Side-chain swaps in a minibinder against a Pseudomonas Sel1 repeat family protein

A surface that mixes hydrophobic side chains with charges and exposed backbone poses a chemical problem: a binder must cover the nonpolar parts without stranding polar groups that would otherwise bond to water. Here that surface is a largely helical site on a Sel1 repeat family protein from Pseudomonas, and the binder has 69 residues. None of these designs has been made or assayed, so all structures and binding effects are predictions.

Target sequence: MPMRSVIILLALVANFAAAEATSSSAMELEAHIASSLSQGDEDGAGVSLAELKALACSGDPIAASRVGRMYLFGNGMLARDLDRARSFLSAAAMRGVPKSAADLVVTIISSSRALDDLREAAKWIKVAQFIDGPEATETTTELLRLAAGSMDLTVGYQAGARWIQNYRNKGGVNENRPCTSS

Starting binder: MREEVEKAAEEFSKRLEATDDPEERAKIIQEVLQFALDLYQEERGAPSPEEEELFRDILKTFLEYFKDL

The two are predicted to dock like this:
């Protein structure tokens, strides 16, 4: 077999294997983080976290959801960072990952800078109700209503309905990546 | 602590009840969520199967005080 053909074949196999393992790797990496922290292995947890963030940055929506939650809540390894949480959770929510739109609503309200942010939260609460069900999103829905008061959220709700219709027709395909390599 | 949440909820409830200004209400709920996130981070020391429920329980306590607002 010519050397050139073997090199091309090896490169193709490596690319396919990496792509096929991404979601499994996200769950395994999160389990390794938890196990390492429970054992006091901060270095091991740090390596697994860096790998999980790299996986999210490469477009894995499950990894994006999990990293986004870590930035929303903060943990012993990551300080809370609502801007980064919003970026990662947006990427996951656009792909229809469970709980991500609800977490995104909490993130948006918690970091709101203008009333237009509440209209964006209204979009994502409709998405969350569609993906997770109205019962699972009851608390978040009420928080948004309280935050908005008498403000008209119709534009946001309509944007959510348009997202849901597109999702039913085409699925949650989005090429947006949440990371910047600064 | 439950007692800390209830005390804060009473104070936030009074502020929320005192205003109809959309910007002020949004700021108050933003502060509620930041308080809940801070408390959740402080109480979440070790891994627990109930960890996800803690944040929801904090928020539900606030909502009980806000239910008539």
């Amino acid at each position: 077999m010519p050397m050139r053909s073997v090199i091309i074949l090896l490169a193709l196999v490596a690319n396919f294997a990496a792509a096929e393992a991404t979601s499994s790797s996200a769950m395994e990496l999160e389990a390794h983080i938890a196990s390492s922290l429970s054992q006091g292995d901060e270095d091991g947890a740090g390596v697994s976290l860096a790998e999980l963030k790299a996986l999210a940055c490469s477009g894995d929506p499950i990894a994006a959801s999990r990293v986004g939650r870590m930035y929303l809540f903060g943990n012993g390894m990551l300080a809370r960072d609502l801007d980064r949480a919003r970026s990662f959770l947006s990427a996951a929510a656009m792909r229809g990952v469970p709980k991500s739109a609800a977490d995104l609503v909490v993130t948006i309200i918690s970091s709101s800078r203008a009333l237009d942010d509440l209209r964006e939260a209204a979009k994502w609460i409709k998405v969350a109700q569609f993906i997770d069900g109205p019962e699972a999103t009851e608390t978040t829905t009420e928080l948004l209503r309280l935050a908005a008061g008498s403000m008209d959220l119709t534009v946001g709700y309509q944007a959510g309905a348009r997202w849901i219709q597109n999702y039913r027709n085409k699925g949650g395909v989005n090429e947006n990546r949440p990371c910047t390599s600064s | 602590m439950r007692e800390e949440v209830e005390k804060a909820a009473e104070e936030f409830s009074k502020r929320l009840e005192a205003t109809d200004d959309p910007e002020e209400r949004a700021k108050i709920i933003q502060e509620v969520l930041q308080f809940a996130l801070d408390l959740y981070q402080e109480e979440r020391g070790a891994p627990s199967p109930e960890e996800e429920e803690l944040f929801r329980d904090i928020l539900k306590t606030f909502l009980e005080y806000f239910k008539d607002l």

Each trial modifies the template, meaning the best design so far, and is compared with it. Swaps always refer to the binder.

Trial 1 is I29L+L37I. In helix 2, binder Ile29 rests on target Leu146 and Ala147, and binder Leu37 on target Leu72, Phe73 and Arg80. Predicted affinity decreases sharply. Leu29 keeps both partners, but Ile37 loses Leu72, and the binder shifts away from target Leu115. Branching nearer the backbone may fit poorly at position 37, though either swap could be responsible.

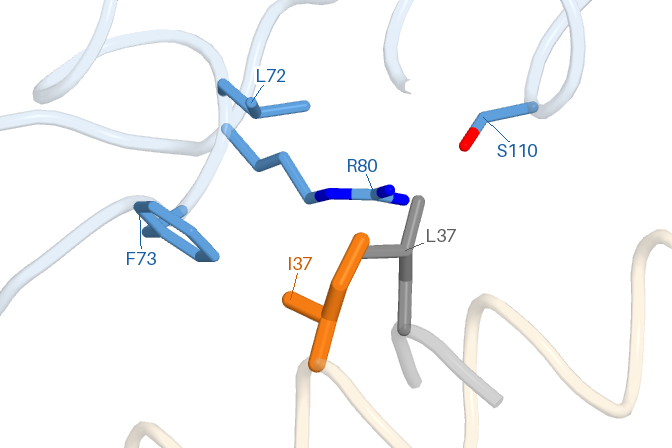
L37I beside target Leu72, Phe73 and Arg80, with the old side chain gray, the new one orange and target residues blue. Throughout, dashed lines are the polar contacts of just the one model drawn; the text goes by what most predictions agree on, which may be fewer bonds.

Trial 2, R44W+S48F, alters a binder loop where Arg44 hydrogen-bonds to the backbone of target Gly74 and Ser48 has no lasting contact. Predicted affinity increases, and this design becomes the template. Trp44 finds no steady partner, whereas Phe48 lies against target Glu30, Ile33 and Met70. The ring's newly buried surface probably outweighs the lost bond.

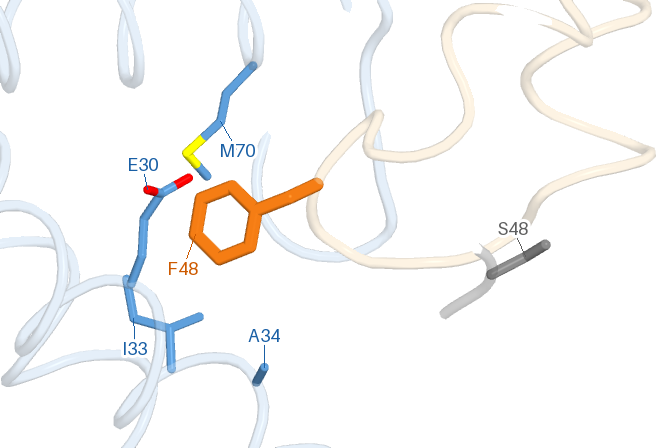
S48F near target Glu30, Ile33 and Met70, with the old binder overlaid on the new pose.

In trial 3, Q34H+R56E, binder Gln34 starts out bonded to the backbone of target Ser110, while Arg56 in helix 3 only grazes target Thr139. The pair increases predicted affinity and is carried forward. His34 preserves the backbone bond, and Glu56 both touches Thr139 and hydrogen-bonds to it. A carboxylate is a good acceptor for a threonine hydroxyl, which may explain the gain.

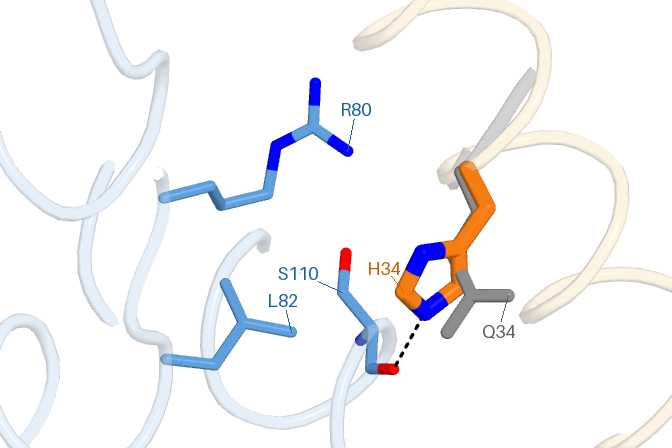
Q34H with target Arg80, Leu82 and Ser110.

Trial 4 tests P22A+Q30I. Binder Pro22 leans on target Leu115, and binder Gln30 bonds to the backbone of target Ser110 and Ser112. The result is a decrease in predicted affinity. Ala22 loses Leu115, and Ile30 touches target Ile109 but cannot form the amide's bonds. The backbone bond from binder Ala26 to target Ala147 also disappears, suggesting that this end of helix 2 loosens.

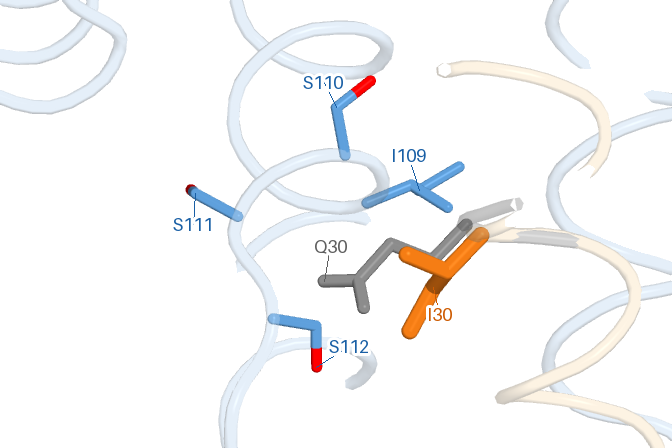
Q30I next to target Ile109, Ser110, Ser111 and Ser112.

Trial 5, W44R+G45S, replaces two binder loop residues with no steady hold on the target. Predicted affinity increases, so both swaps enter the template. The restored Arg44 bonds again to target Gly74, while Ser45 makes no regular contact. Binder Pro47 now meets target Asn75, and Phe48 extends to target Ala34 and Leu37. The loop seems better seated, perhaps through the recovered bond, perhaps because serine is less flexible than glycine.

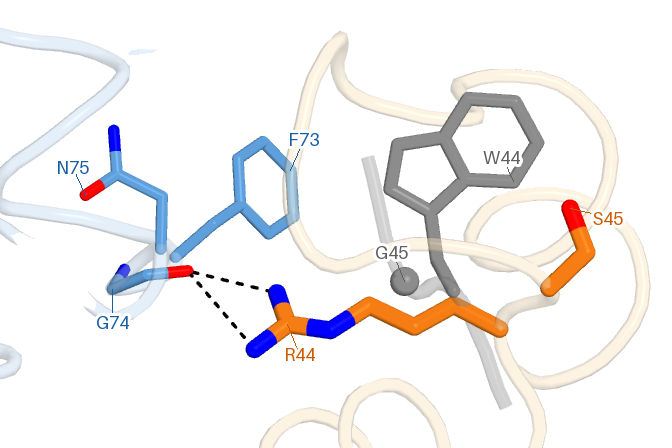
W44R+G45S alongside target Phe73, Gly74 and Asn75.

Trial 6 combines F48Y+F55L. Binder Phe48 covers target Glu30, Ile33, Ala34, Leu37, Met70 and Asn75, and Phe55 in helix 3 sits against target Phe73 and Val106. Predicted affinity is essentially unchanged, and the template stays. Tyr48 keeps most of the ring's contacts and hydrogen-bonds to Glu30, while Leu55 retains only Phe73. Both swaps may be tolerated, or a gain may cancel a loss.

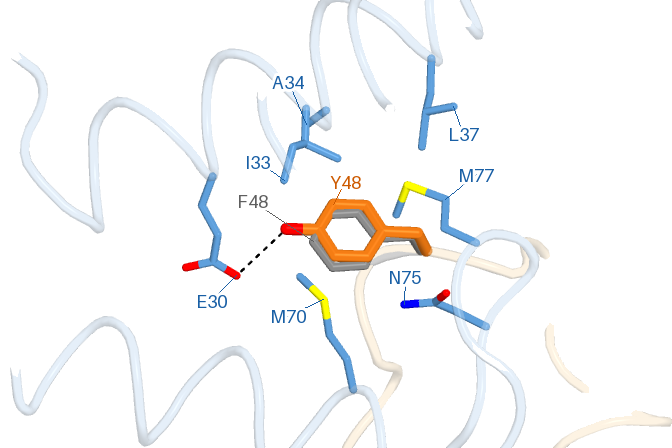
F48Y among target Glu30, Ile33, Ala34, Leu37, Met70, Asn75 and Met77.

Trial 7 is L37S+E52K. Binder Leu37 contacts target Leu72, Phe73 and Arg80, and Glu52 in helix 3 forms salt bridges with target Arg69 and Lys99. A large decrease in predicted affinity follows. Ser37 scarcely reaches the target, and Lys52 puts a positive charge beside Arg69. Lost packing and charge repulsion probably both contribute.

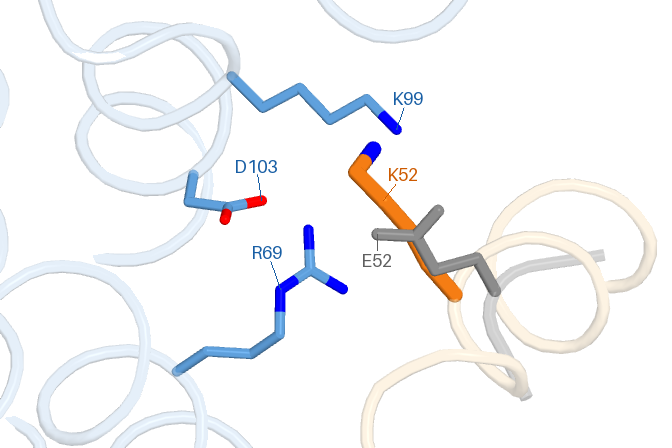
E52K with target Arg69, Lys99 and Asp103.

For trial 8, R25Y+K60H, the outgoing binder residues are Arg25, which bonds to the backbone of target Leu146 and touches Gly149, and Lys60, which brushes target Thr139. Predicted affinity decreases. Tyr25 only skims Leu146, His60 has no steady contact, and helix 2 trades its contacts with target Leu115 and Ala147 for Arg113. Arginine's long hydrogen-bond donor may have held this end in place.

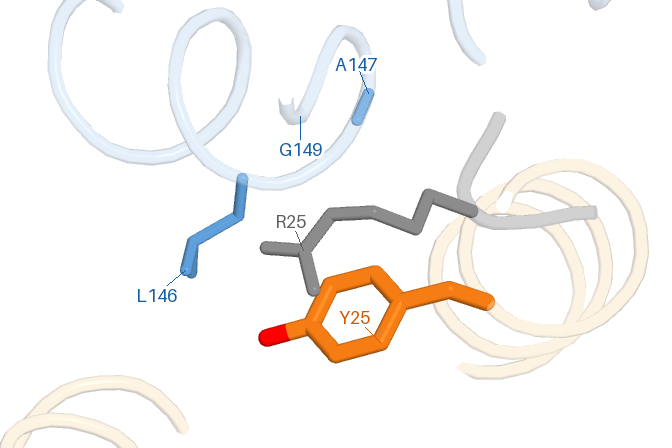
R25Y near target Leu146, Ala147 and Gly149.

Trial 9, R25F+F48I, replaces the same arginine, bonded to target Leu146, and the loop ring covering the patch around target Ile33 and Met70. Here too, predicted affinity decreases. Phe25 touches Leu146 without bonding to it, and helix 2 rearranges much as with tyrosine. Ile48 reaches only target Glu30 and Ala34, suggesting that a smaller hydrophobe cannot span the patch.

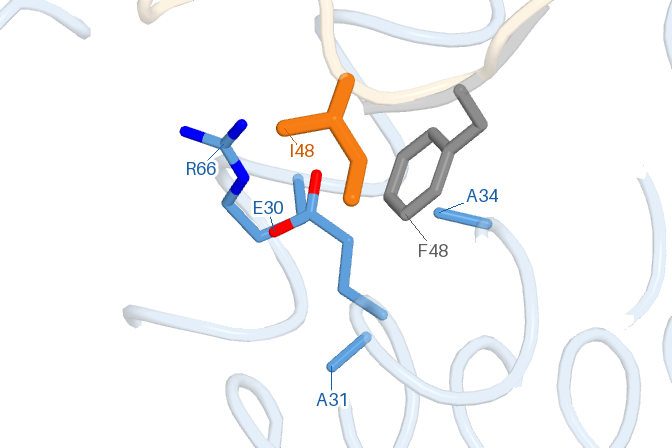
F48I by target Glu30, Ala31, Ala34 and Arg66, with the old binder superimposed on the new pose.

Trial 10 makes E50I+K60M. Binder Glu50, in the loop, rests on target Arg69 and Phe73, close to the like charge of target Glu30, and Lys60 lightly meets target Thr139. Predicted affinity holds about level, so neither swap is kept. Ile50 preserves the packing without the charge, and Met60 remains marginal. The contacts do not explain why removing the apparent repulsion brings no gain.

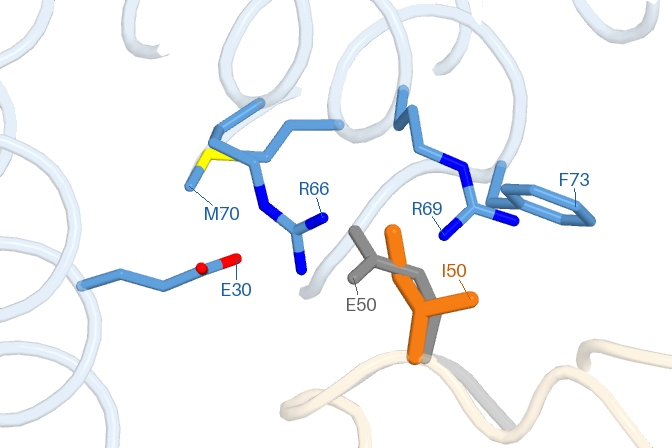
E50I with target Glu30, Arg66, Arg69, Met70 and Phe73.

In trial 11, F55H+L69A, binder Phe55 initially lies on target Phe73 and Val106, and the terminal Leu69 grazes target Arg145 and Leu146. Predicted affinity decreases steeply. His55 keeps only Phe73, Ala69 has no steady contact, and binder Arg44 loses its bond to target Gly74. Leu55 also gave up Val106 with no net penalty, so histidine's polarity is a likelier cause than that loss, although L69A may contribute.

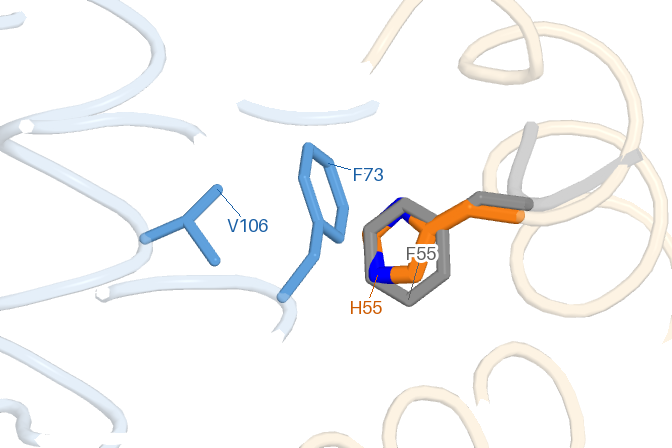
F55H beside target Phe73 and Val106.

Trial 12 is E23D+A26L. Binder Glu23 touches target Leu115, and Ala26 makes a backbone-to-backbone bond with target Ala147. There is no appreciable change in predicted affinity, and the template stands. Asp23 still meets Leu115, while Leu26 exchanges the bond for packing on target Ser112, Leu115 and Leu118, apparently an even trade.

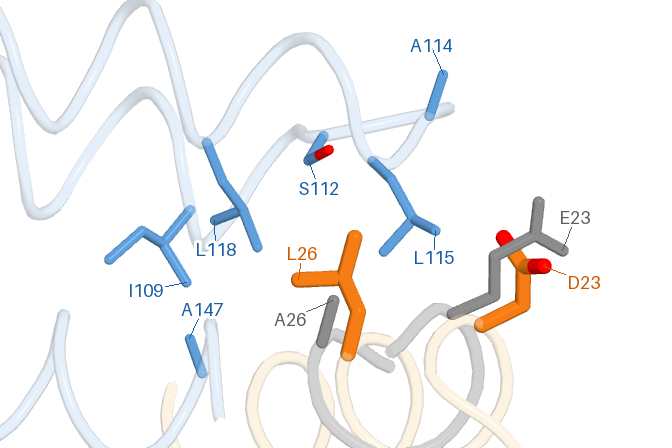
E23D+A26L near target Ser112, Leu115, Leu118 and Ala147.

Trial 13, Q30F+L37I, revisits binder Gln30, bonded to target Ser110 and Ser112, and binder Leu37, seated on target Leu72, Phe73 and Arg80. Together the swaps decrease predicted affinity. Phe30 lies across target Ser110, Ser111 and Arg113 without the backbone bonds, and Ile37 again misses Leu72. As with Ile30, nonpolar contact seems a poor substitute for the amide, though neither swap is tested alone.

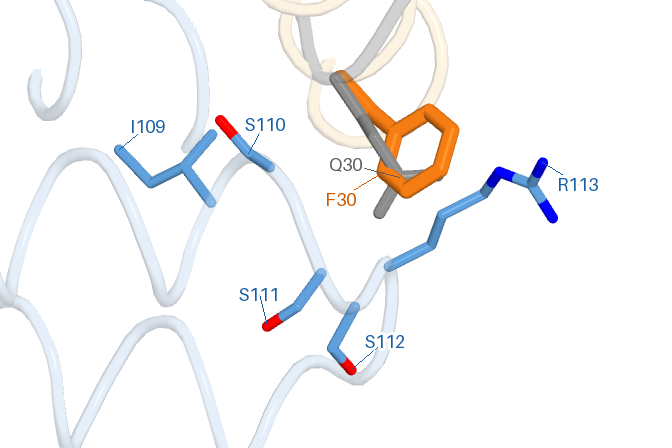
Q30F with target Ile109, Ser110, Ser111, Ser112 and Arg113.

Trial 14 applies F48G+E56R to the binder ring on the target's Ile33 and Met70 patch and to the glutamate bonded to target Thr139. Predicted affinity decreases. Neither new residue holds a steady contact, and binder Pro47 leaves target Asn75. This fits the proposed roles of Phe48 and Glu56 without separating them.

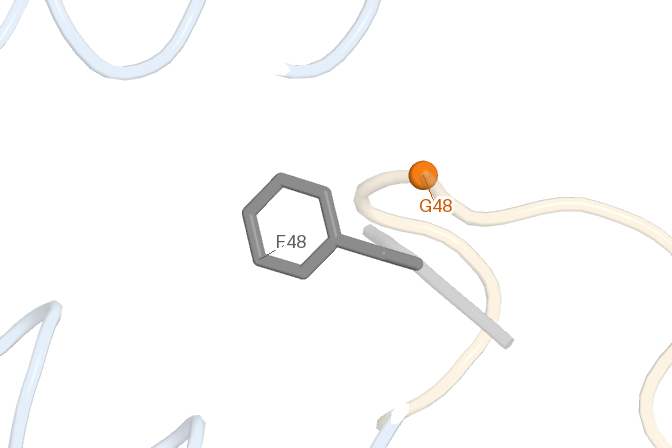
F48G, with the old binder overlaid on the new pose and no target residue near enough to draw.

Trial 15 is Q41N+L69A. Gln41 in binder helix 2 bonds to target Arg80 and the Phe73 backbone, while Leu69 brushes target Arg145 and Leu146. The outcome is a decrease in predicted affinity. The shorter Asn41 keeps only the Phe73 bond, Ala69 just skims Leu146, and binder Arg44 releases target Gly74. Reduced reach may matter, but both designs carrying L69A lose the Gly74 bond, so that swap is also suspect.

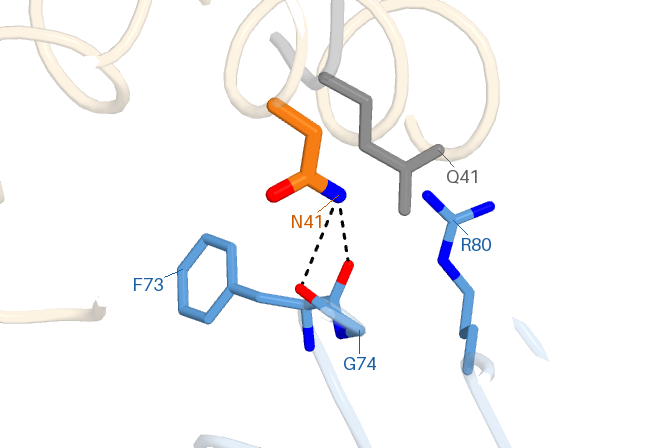
Q41N with target Phe73, Gly74 and Arg80.

The best design is that of trial 5, which differs from the start by Q34H+G45S+S48F+R56E. Its predicted affinity is much higher than the starting binder's, and its interface is modelled with confidence.

Final binder: MREEVEKAAEEFSKRLEATDDPEERAKIIQEVLHFALDLYQEERSAPFPEEEELFEDILKTFLEYFKDL

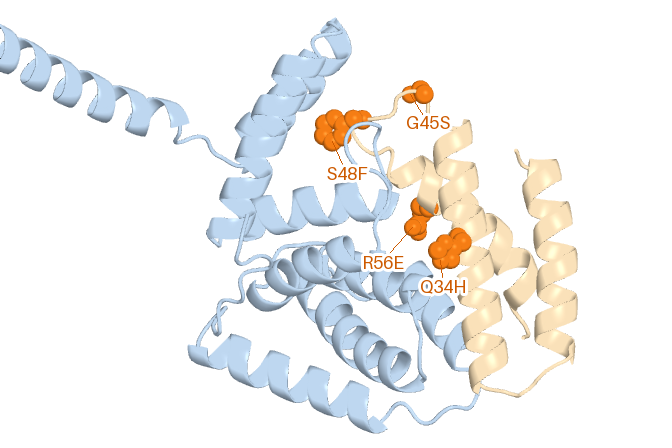
The final complex, with the target pale blue, the binder pale orange and side chains that differ from the start as orange spheres.

For this target, the predictions favor an aromatic ring at binder position 48 over target Ile33 and Met70, leucine at 37 beside target Leu72 and Phe73, and a hydrophobic residue at 55. Binder Ile29, Leu33, Leu59, Leu63 and Phe66 extend the nonpolar face across target Ile109, Leu143 and Leu146, although their individual importance is untested.

Around that face, the predictions favor hydrogen-bond donors that reach the target backbone, namely binder Arg25, Gln30, His34, Gln41 and Arg44. They also favor glutamate at 52, facing target Arg69 and Lys99, and at 56, facing target Thr139. The changes to avoid, all inferred from paired swaps, are aromatics at 25, hydrophobes at 30, isoleucine or serine at 37, small or aliphatic residues at 48, positive charge at 52 or 56, and histidine at 55, with caution about shortening Gln41 or Leu69.